The starting design was a nanobody (VHH) modelled against a DUF7793 domain-containing protein from Aureispira, with all three CDRs and part of its framework resting on the target. Every structure and binding outcome described here was computed, and none was measured.

Target sequence: MEYSTRSLKIIVRPDNIVEVSTRKDWDQPDTLETAKENAEAMQKIIRGKRMAVLSYVPDQYISKDVMAYYDSIESDEVANALIANSFGAKLIVNAFLRLTGRSLGSTEKGKGPMKVFSKKEEAVRWLLEILAETK

Starting binder: QVQLVESGGGLVQAGGSLRLSCAASGFTFRVWRMEWYRQAPGKEREGVALLYGDGHGTRYADSVKGRFTISRDNAKNTVYLQMNSLKPEDTAVYYCNVASGKNPADSENYWGQGTQVTVSA

Predicted complex (target, then binder):
């Protein structure tokens, strides 16, 4: 199942992983307006379901305001795996962690764990392990 | 077809300077970012500098801040890396890179052949 916003491509997999990436035809940085649109779309897809997220970290510029907005919103995913292979993407992850004070691999109050990967296969394996956990 | 050609490497004494060039062709973009990486023998390739499109500025690895400057000549479609105050630790093969896709699963990253920089003590 595929969904999109102005800036995102969102793929809902049969195994309950939601893959998120920047659309190929979108070449502008997100604003607070497009970030709110993205967050609303993700919430509609995930609400009331047990789902994990695979996020491809964008290589485009992201402002501090947009990063802070994404950290401020409530989300229901059980885990978030971040794919960051480029120098730019790794810098974005580091800036987000510094701005928000979050730690990789730990459970934050009200949010599932977050972990960074280079390879999709390792990220998917980790997400499926978490999805298979009984609560 | 996308082509990237690095040049400007060489042997230099510590404290010296070099300017690397990356001539790019075969693609159209206005907001694509350009990156420089380096790889020393026995080490993983590491990011050195990036230049965003459309005036969003530059970023550098901590190890090169204040010494290296990335720039672009849009008329020549060429990216430069000015390297000053060179240290033996800067010895590596330097690569420029452009990614055609917006996510890491896209296998269409484009790399040049690399240019060797050797900094003698």
């Amino acid at each position: 199942m595929e969904y999109s916003t102005r800036s995102l491509k969102i793929i809902v997999r049969p195994d309950n992983i939601v893959e998120v990436s920047t659309r190929k035809d979108w070449d502008q940085p997100d604003t607070l307006e497009t970030a709110k649109e993205n967050a609303e779309a993700m919430q509609k897809i995930i609400r009331g379901k047990r789902m994990a997220v695979l996020s491809y970290v964008p290589d485009q510029y992201i402002s501090k305001d947009v990063m802070a907005y994404y950290d401020s919103i409530e989300s229901d995913e059980v885990a978030n795996a971040l794919i960051a292979n480029s120098f730019g993407a790794k810098l974005i992850v580091n800036a987000f962690l510094r701005l928000t004070g979050r730690s990789l691999g730990s459970t934050e109050k009200g949010k599932g764990p977050m972990k960074v990967f280079s390879k999709k296969e390792e990220a998917v394996r980790w997400l499926l392990e978490i999805l298979a956990e009984t609560k | 077809q996308v082509q990237l050609v690095e040049s400007g490497g060489g042997l230099v004494q510590a404290g010296g300077s070099l300017r690397l060039s990356c001539a790019a062709s075969g693609f159209t973009f206005r907001v694509w970012r350009m990156e420089w990486y380096r790889q020393a023998p026995g080490k993983e390739r590491e990011g050195v500098a990036l230049l965003y499109g459309d005036g969003h500025g530059t970023r550098y690895a901590d190890s090169v801040k204040g010494r290296f400057t990335i720039s672009r000549d849009n008329a020549k479609n060429t990216v430069y890396l000015q390297m000053n105050s060179l240290k033996p630790e800067d010895t590596a093969v330097y690569y420029c890179n452009v990614a055609s896709g917006k996510n890491p699963a896209d296998s269409e990253n484009y790399w040049g052949q690399g240019t060797q920089v050797t900094v003698s003590a």

Residues are numbered sequentially along each chain, not by an antibody scheme. The binder's Y37, L50 and A61 gathered around F87 on a target helix, with binder R59 against the nearby L91. Binder E35 and Y37 hydrogen-bonded to that helix's backbone at G88 and F87, respectively. In CDR1, R33 formed a salt bridge with D59 in a target loop, while Y52 and H56 of CDR2 lay against Y61 of the same loop. CDR3 reached the target's strands, placing K102 on target T22 and A105 on target Y56. Each mutant was compared with the parent sequence, meaning the best design up to that point.

The first mutant swapped A to I at position 49, Y to F at position 52 and P to I at position 104. Predicted affinity was far lower. No reliable pose emerged, so the new contacts were unknown. Of the three original residues, only Y52 had made a substantial contact, with target Y61, which made its lost hydroxyl a suspect, though the swaps could not be separated.

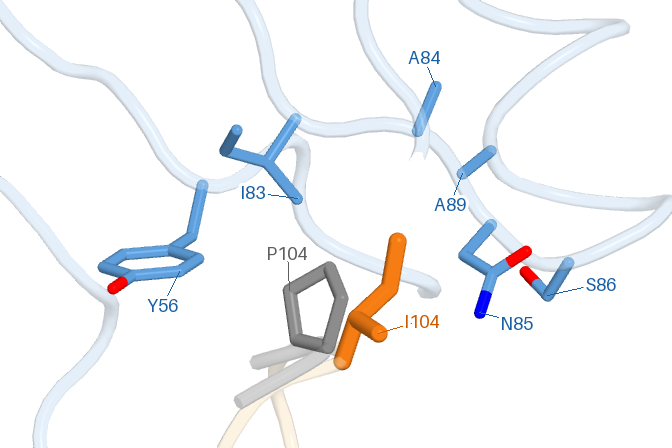
P to I at position 104 is shown near target Y56, I83 and N85, with the old side chain gray, the new one orange and target residues blue. The close-ups each come from a single predicted structure, whose polar contacts are dashed; a bond that most other predictions lack is treated as absent in the text.

Swapping A to S at position 49, N to R at position 103 and P to N at position 104 left predicted affinity about the same. Framework residue 49 still only grazed target F87. In CDR3, R103 settled against target T22, N104 hydrogen-bonded to that residue's backbone, and K102 reached target K24. These extra contacts brought no net benefit, and the swaps were not kept.

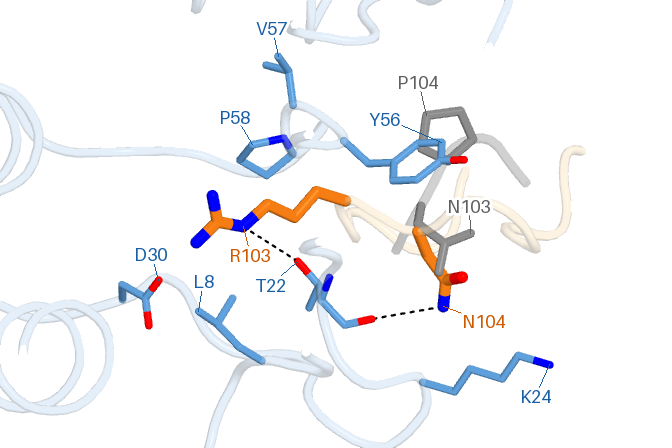
N to R at position 103 and P to N at position 104 appear with target T22, K24 and Y56, the old binder overlaid on the new pose.

With Y to I at position 52 and S to Q at position 100, the modelled interaction became much weaker. The binder could not be placed with confidence. Its S100 had had no steady partner, so the likelier cause was replacing the flat ring against target Y61 with a shorter, branched side chain.

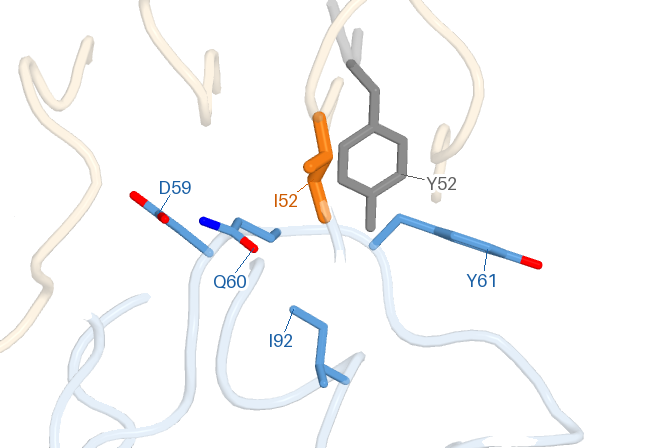
Y to I at position 52 is drawn beside target D59, Q60, Y61 and I92.

L to V at position 50, together with P to V at position 104, lowered predicted affinity. The pose was uncertain. Binder L50 had rested on target F87, and valine may have been too short to reach the ring, although a contribution from the CDR3 swap could not be excluded.

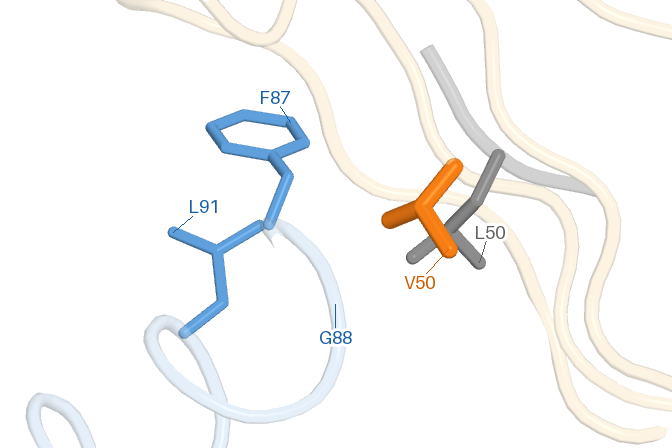
L to V at position 50 is shown with target F87, G88 and L91.

Another mutant combined G to M at position 47, L to G at position 50 and P to G at position 104. The modelled interaction weakened sharply, and no dependable pose was found. Two swaps bordered target F87, one adding bulk where there had been no side chain and the other removing a hydrophobic contact. Either could have spoiled the fit, and the new glycines may also have loosened the backbone.

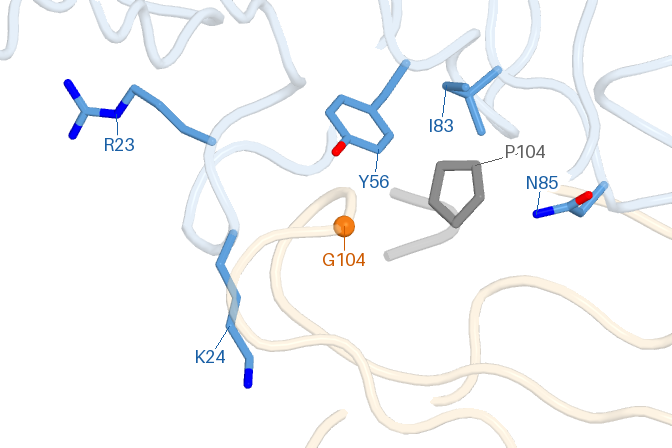
P to G at position 104 appears near target Y56, I83 and N85, with the mutant laid onto the earlier pose.

V to K at position 31, K to E at position 102 and P to D at position 104 made no real difference to predicted affinity. In CDR1, K31 gained a salt bridge with target D27. In CDR3, E102 lay against target K24, whereas the lysine had lain on T22, D104 found no steady partner, and A105 lost its contact with target Y56. Gains and losses may have cancelled, and the parent sequence stayed.

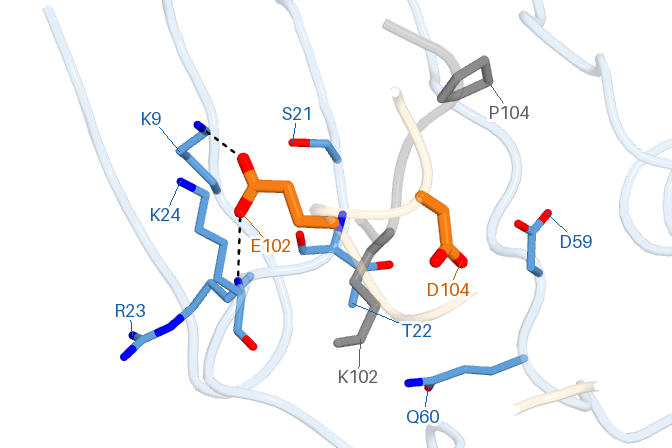
K to E at position 102 and P to D at position 104 are shown among target T22, K24 and D59.

After a single swap of N to H at position 103, the modelled interaction was essentially unchanged. Asparagine had brushed target S21, and histidine only skimmed S21 and T22, so the ring apparently found little to engage on that strand.

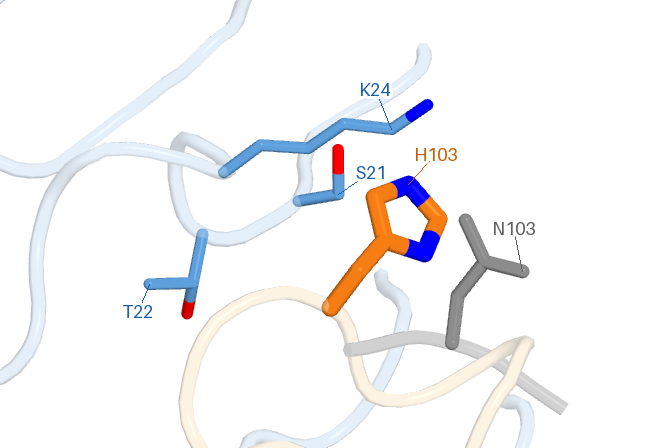
N to H at position 103 is drawn with target S21, T22 and K24, the old binder superposed on the new pose.

A to L at position 49, K to S at position 102 and P to W at position 104 came next, and predicted affinity held level. Binder L49 remained at the fringe of target F87, S102 had only a glancing hold on target T22 and D59, and W104 made no lasting contact. Binder E35 added a hydrogen bond to the F87 backbone. Bulk at 49 and 104 seemed tolerated but unused, and the starting design remained the parent sequence.

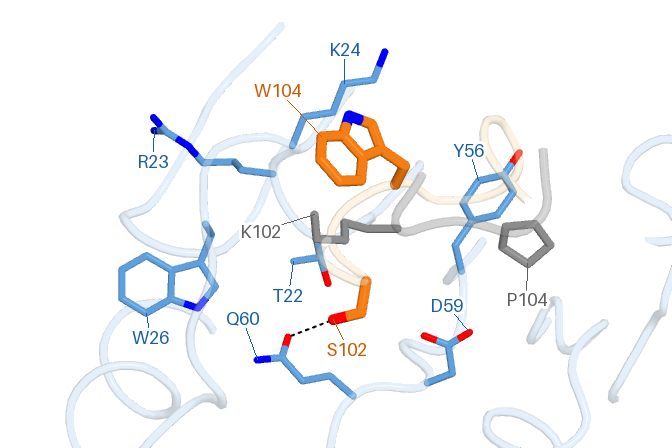
K to S at position 102 and P to W at position 104 appear with target T22, Y56 and D59.

With G to P at position 53, D to G at position 54 and P to A at position 104, predicted affinity was higher. Neither CDR2 position touched the target steadily before or after, and A104 only brushed target Y56, D59 and N85, so direct contacts did not explain the gain. A proline-glycine pair may have favored a turn that supported the neighboring binder residues Y52 and H56. All three swaps entered the parent sequence.

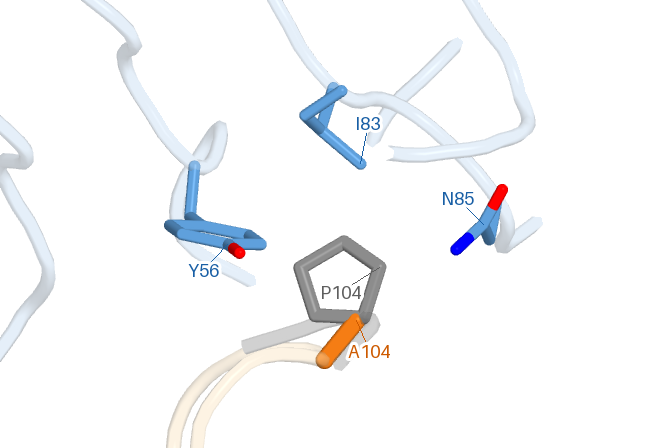
P to A at position 104 is shown beside target Y56, I83 and N85.

G to H at position 47 alone made the modelled interaction far weaker. No trustworthy pose remained. This framework glycine had sat at the edge of target F87, and its value probably lay in leaving room for the ring. A residue can matter even when it makes almost no contact.

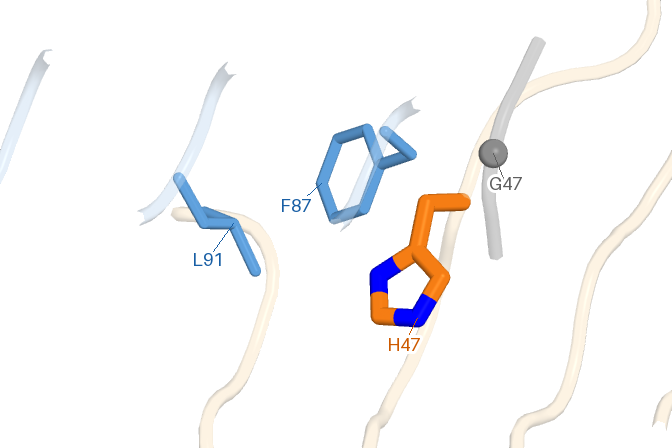
G to H at position 47 is drawn next to target F87 and L91.

Y to F at position 52, now on its own, gave much lower predicted affinity. Phenylalanine lay against target Q60 and Y61 just as tyrosine had, and binder L50, K102 and S107 even gained contacts with target L91, W26 and D59, respectively. The contacts did not account for the loss. Since only the hydroxyl had been removed, it presumably had a polar or structural role that ring packing could not replace.

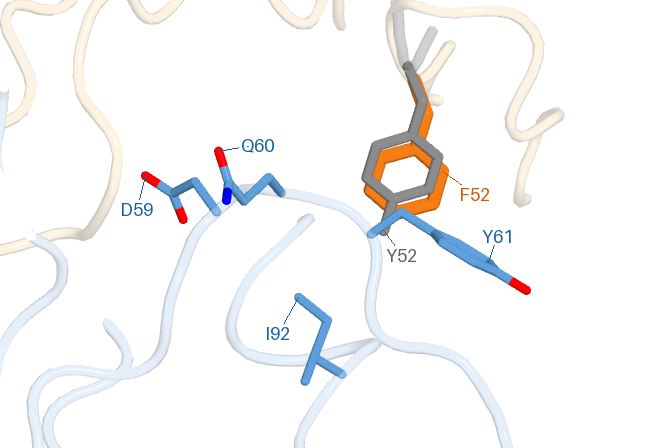
Y to F at position 52 appears with target D59, Q60, Y61 and I92.

Swapping F to I at position 29 and S to R at position 100 strengthened the modelled interaction. Neither position had a steady target contact in either form. Elsewhere, binder K102 gained contact with target K24 and a hydrogen bond to the W26 backbone, while binder E35 stopped pressing on target F87. The benefit may have come indirectly through loop shape, and both swaps were carried forward.

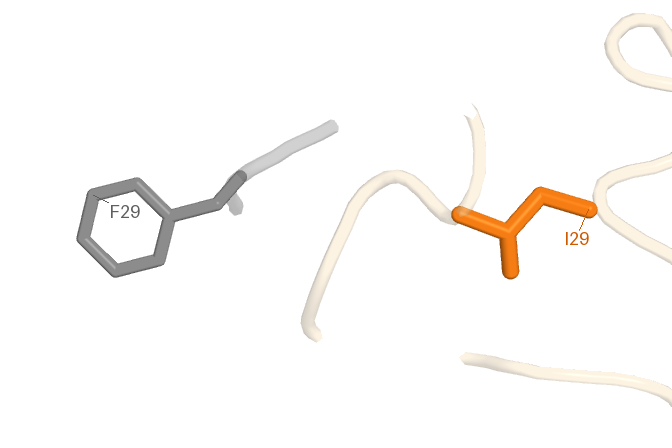
F to I at position 29 is shown with the old binder overlaid on the new pose and no target residue close enough to draw.

For G to N at position 47 with N to D at position 103, predicted affinity fell steeply. The complex could not be modelled reliably. In the parent sequence, N103 had come to lie against target S21 and Y56 and to hydrogen-bond with the T22 backbone, and aspartate lacks asparagine's side-chain donor. Still, the earlier histidine result suggested that filling position 47 could have been enough.

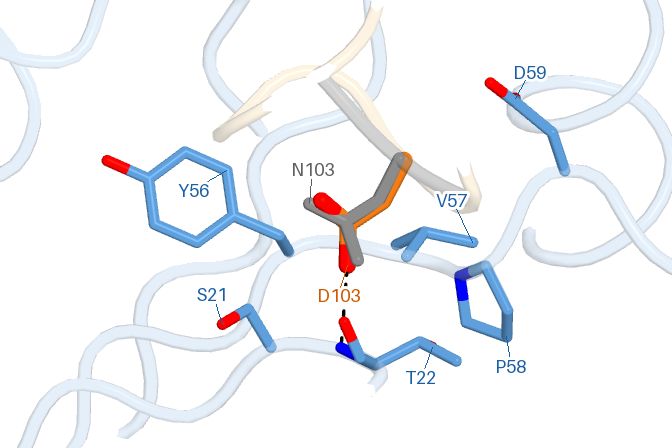
N to D at position 103 is drawn among target S21, T22, Y56 and D59.

A mutant carrying P to G at position 53, K to W at position 102 and A to G at position 104 had a weaker modelled interaction. Binder K102 had touched target T22, K24 and Q60 and hydrogen-bonded to the backbones of W26 and D59, whereas tryptophan rested only on S21. Binder A105 and D106 lost their contacts with target Y56 and K24, though binder E108 gained a salt bridge to K24. G53 remained out of steady contact and G104 only grazed target Y56. The rearranged CDR3 was a plausible cause, as was added flexibility from the glycines.

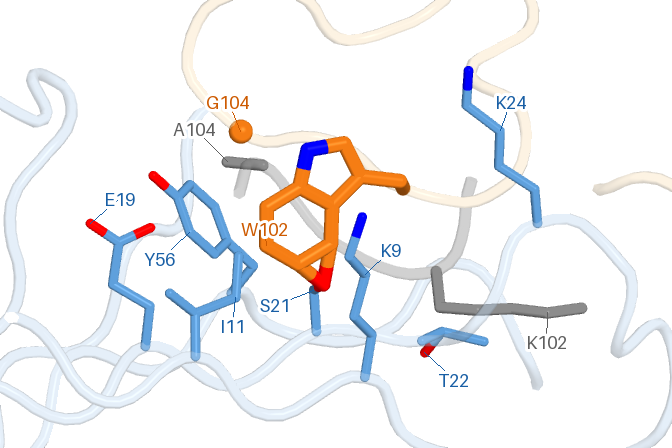
K to W at position 102 and A to G at position 104 appear with target S21, T22, K24 and Y56, the old binder laid onto the new pose.

L to F at position 50 lowered predicted affinity greatly. The larger ring contacted target G88 as well as F87, and binder Y52 and K102 gained contacts with target Q60 and D27. However, binder R33 lost its hydrogen bond to the target's D59 backbone. Alongside the valine and glycine mutants, this suggested that the site suited leucine's particular size and shape.

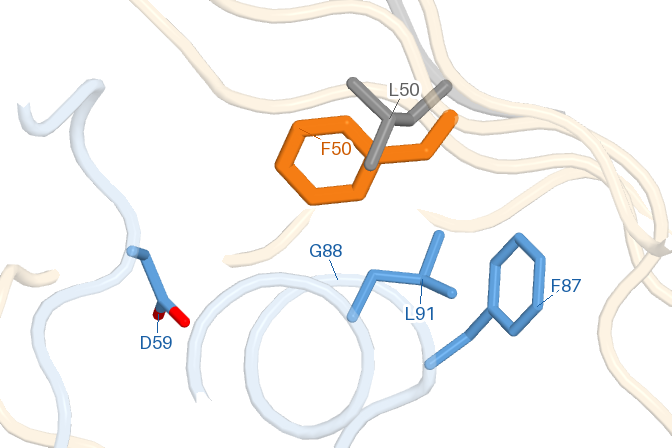
L to F at position 50 is shown with target D59, F87, G88 and L91.

With E to K at position 108, the modelled interaction grew stronger. Neither side chain held a target contact, but the rest of CDR3 changed its grip. The backbone of A99 hydrogen-bonded to target K24, and K102 and A104 made backbone-to-backbone bonds with target K24 and T22. In exchange, K102 gave up its packing on those two residues and its bond to target W26. The charge reversal may have favored a loop shape able to pair with the target's backbone. This mutant became the parent sequence.

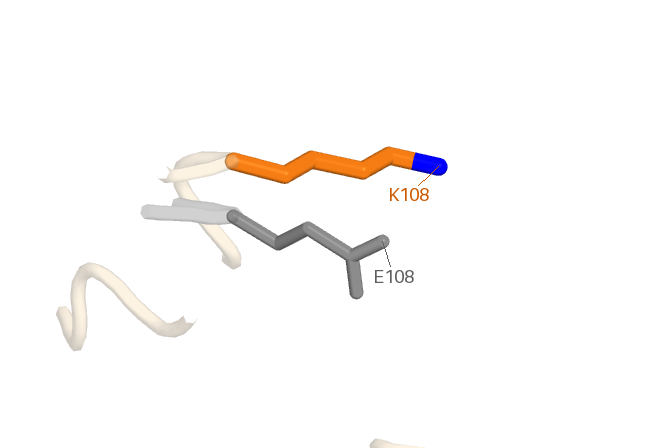
E to K at position 108 is shown with no target residue near enough to be drawn.

N to S at position 103 gave lower predicted affinity. Asparagine had lightly touched target K9 and the stretch from S21 to K24. Serine sat against target Y56 instead, and binder A99 and S107 both lost hydrogen bonds to target K24, suggesting that asparagine had helped hold the loop in register.

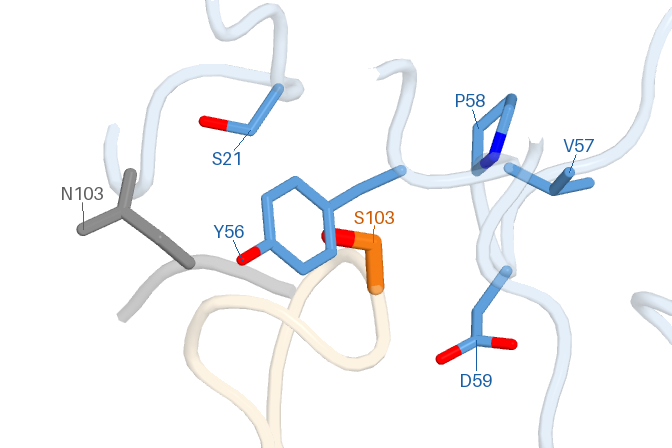
N to S at position 103 appears near target S21, Y56 and D59, the old binder superposed on the new pose.

A to I at position 105 left the modelled interaction much weaker. Isoleucine still lay on target Y56, now joined by binder N103, and K102 returned to target T22 and W26. The backbone bonds from binder A99 and K102 to target K24 disappeared, as did the bond from binder R33 to target S86. The branched side chain probably needed more room than this arrangement allowed.

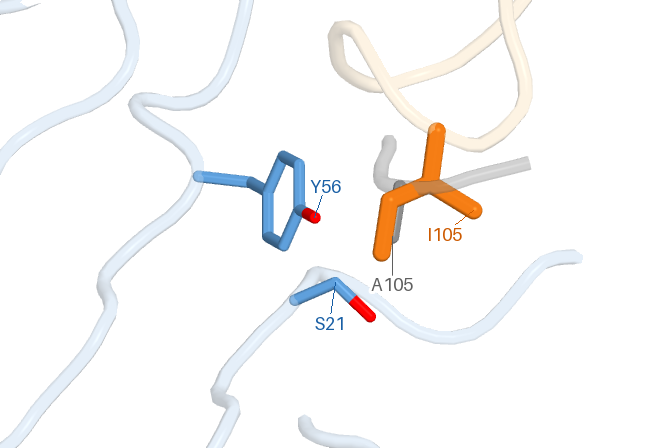
A to I at position 105 is drawn beside target S21 and Y56.

The best design was therefore the mutant that introduced K108, which also carried I29, P53, G54, R100 and A104. Its predicted affinity was far higher than that of the starting design, and its interface was modelled with confidence.

Final binder: QVQLVESGGGLVQAGGSLRLSCAASGFTIRVWRMEWYRQAPGKEREGVALLYPGGHGTRYADSVKGRFTISRDNAKNTVYLQMNSLKPEDTAVYYCNVARGKNAADSKNYWGQGTQVTVSA

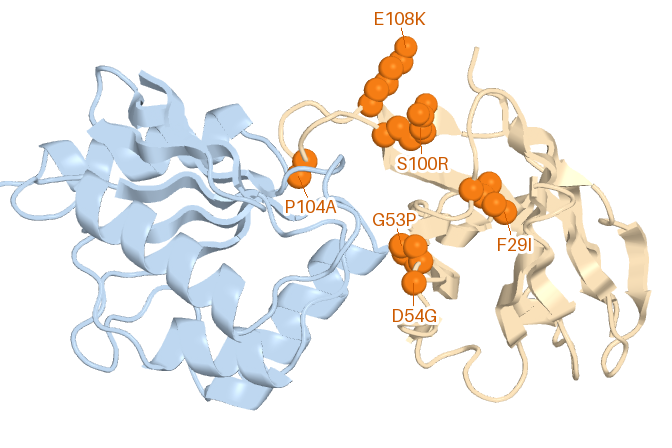
The whole final complex is shown with the target pale blue, the binder pale orange and the side chains that differ from the start as orange spheres.

The predictions favored a binder that cradled target F87 with Y37, L50 and A61, left space with G47, and met target Y61 with H56 and a tyrosine at 52. Polar anchors joined binder R33 to target D59 and S86, E35 to the target's G88 backbone, and D106 to target K9, although these were never swapped. CDR3 fared best with its backbone bonded to target T22 and K24, asparagine at 103 and a small alanine at 105 against target Y56. The models argued against adding a side chain at 47, resizing L50, removing the Y52 hydroxyl or enlarging A105. Predicted gains came from preserving that core while changing loop residues with little or no side-chain contact of their own.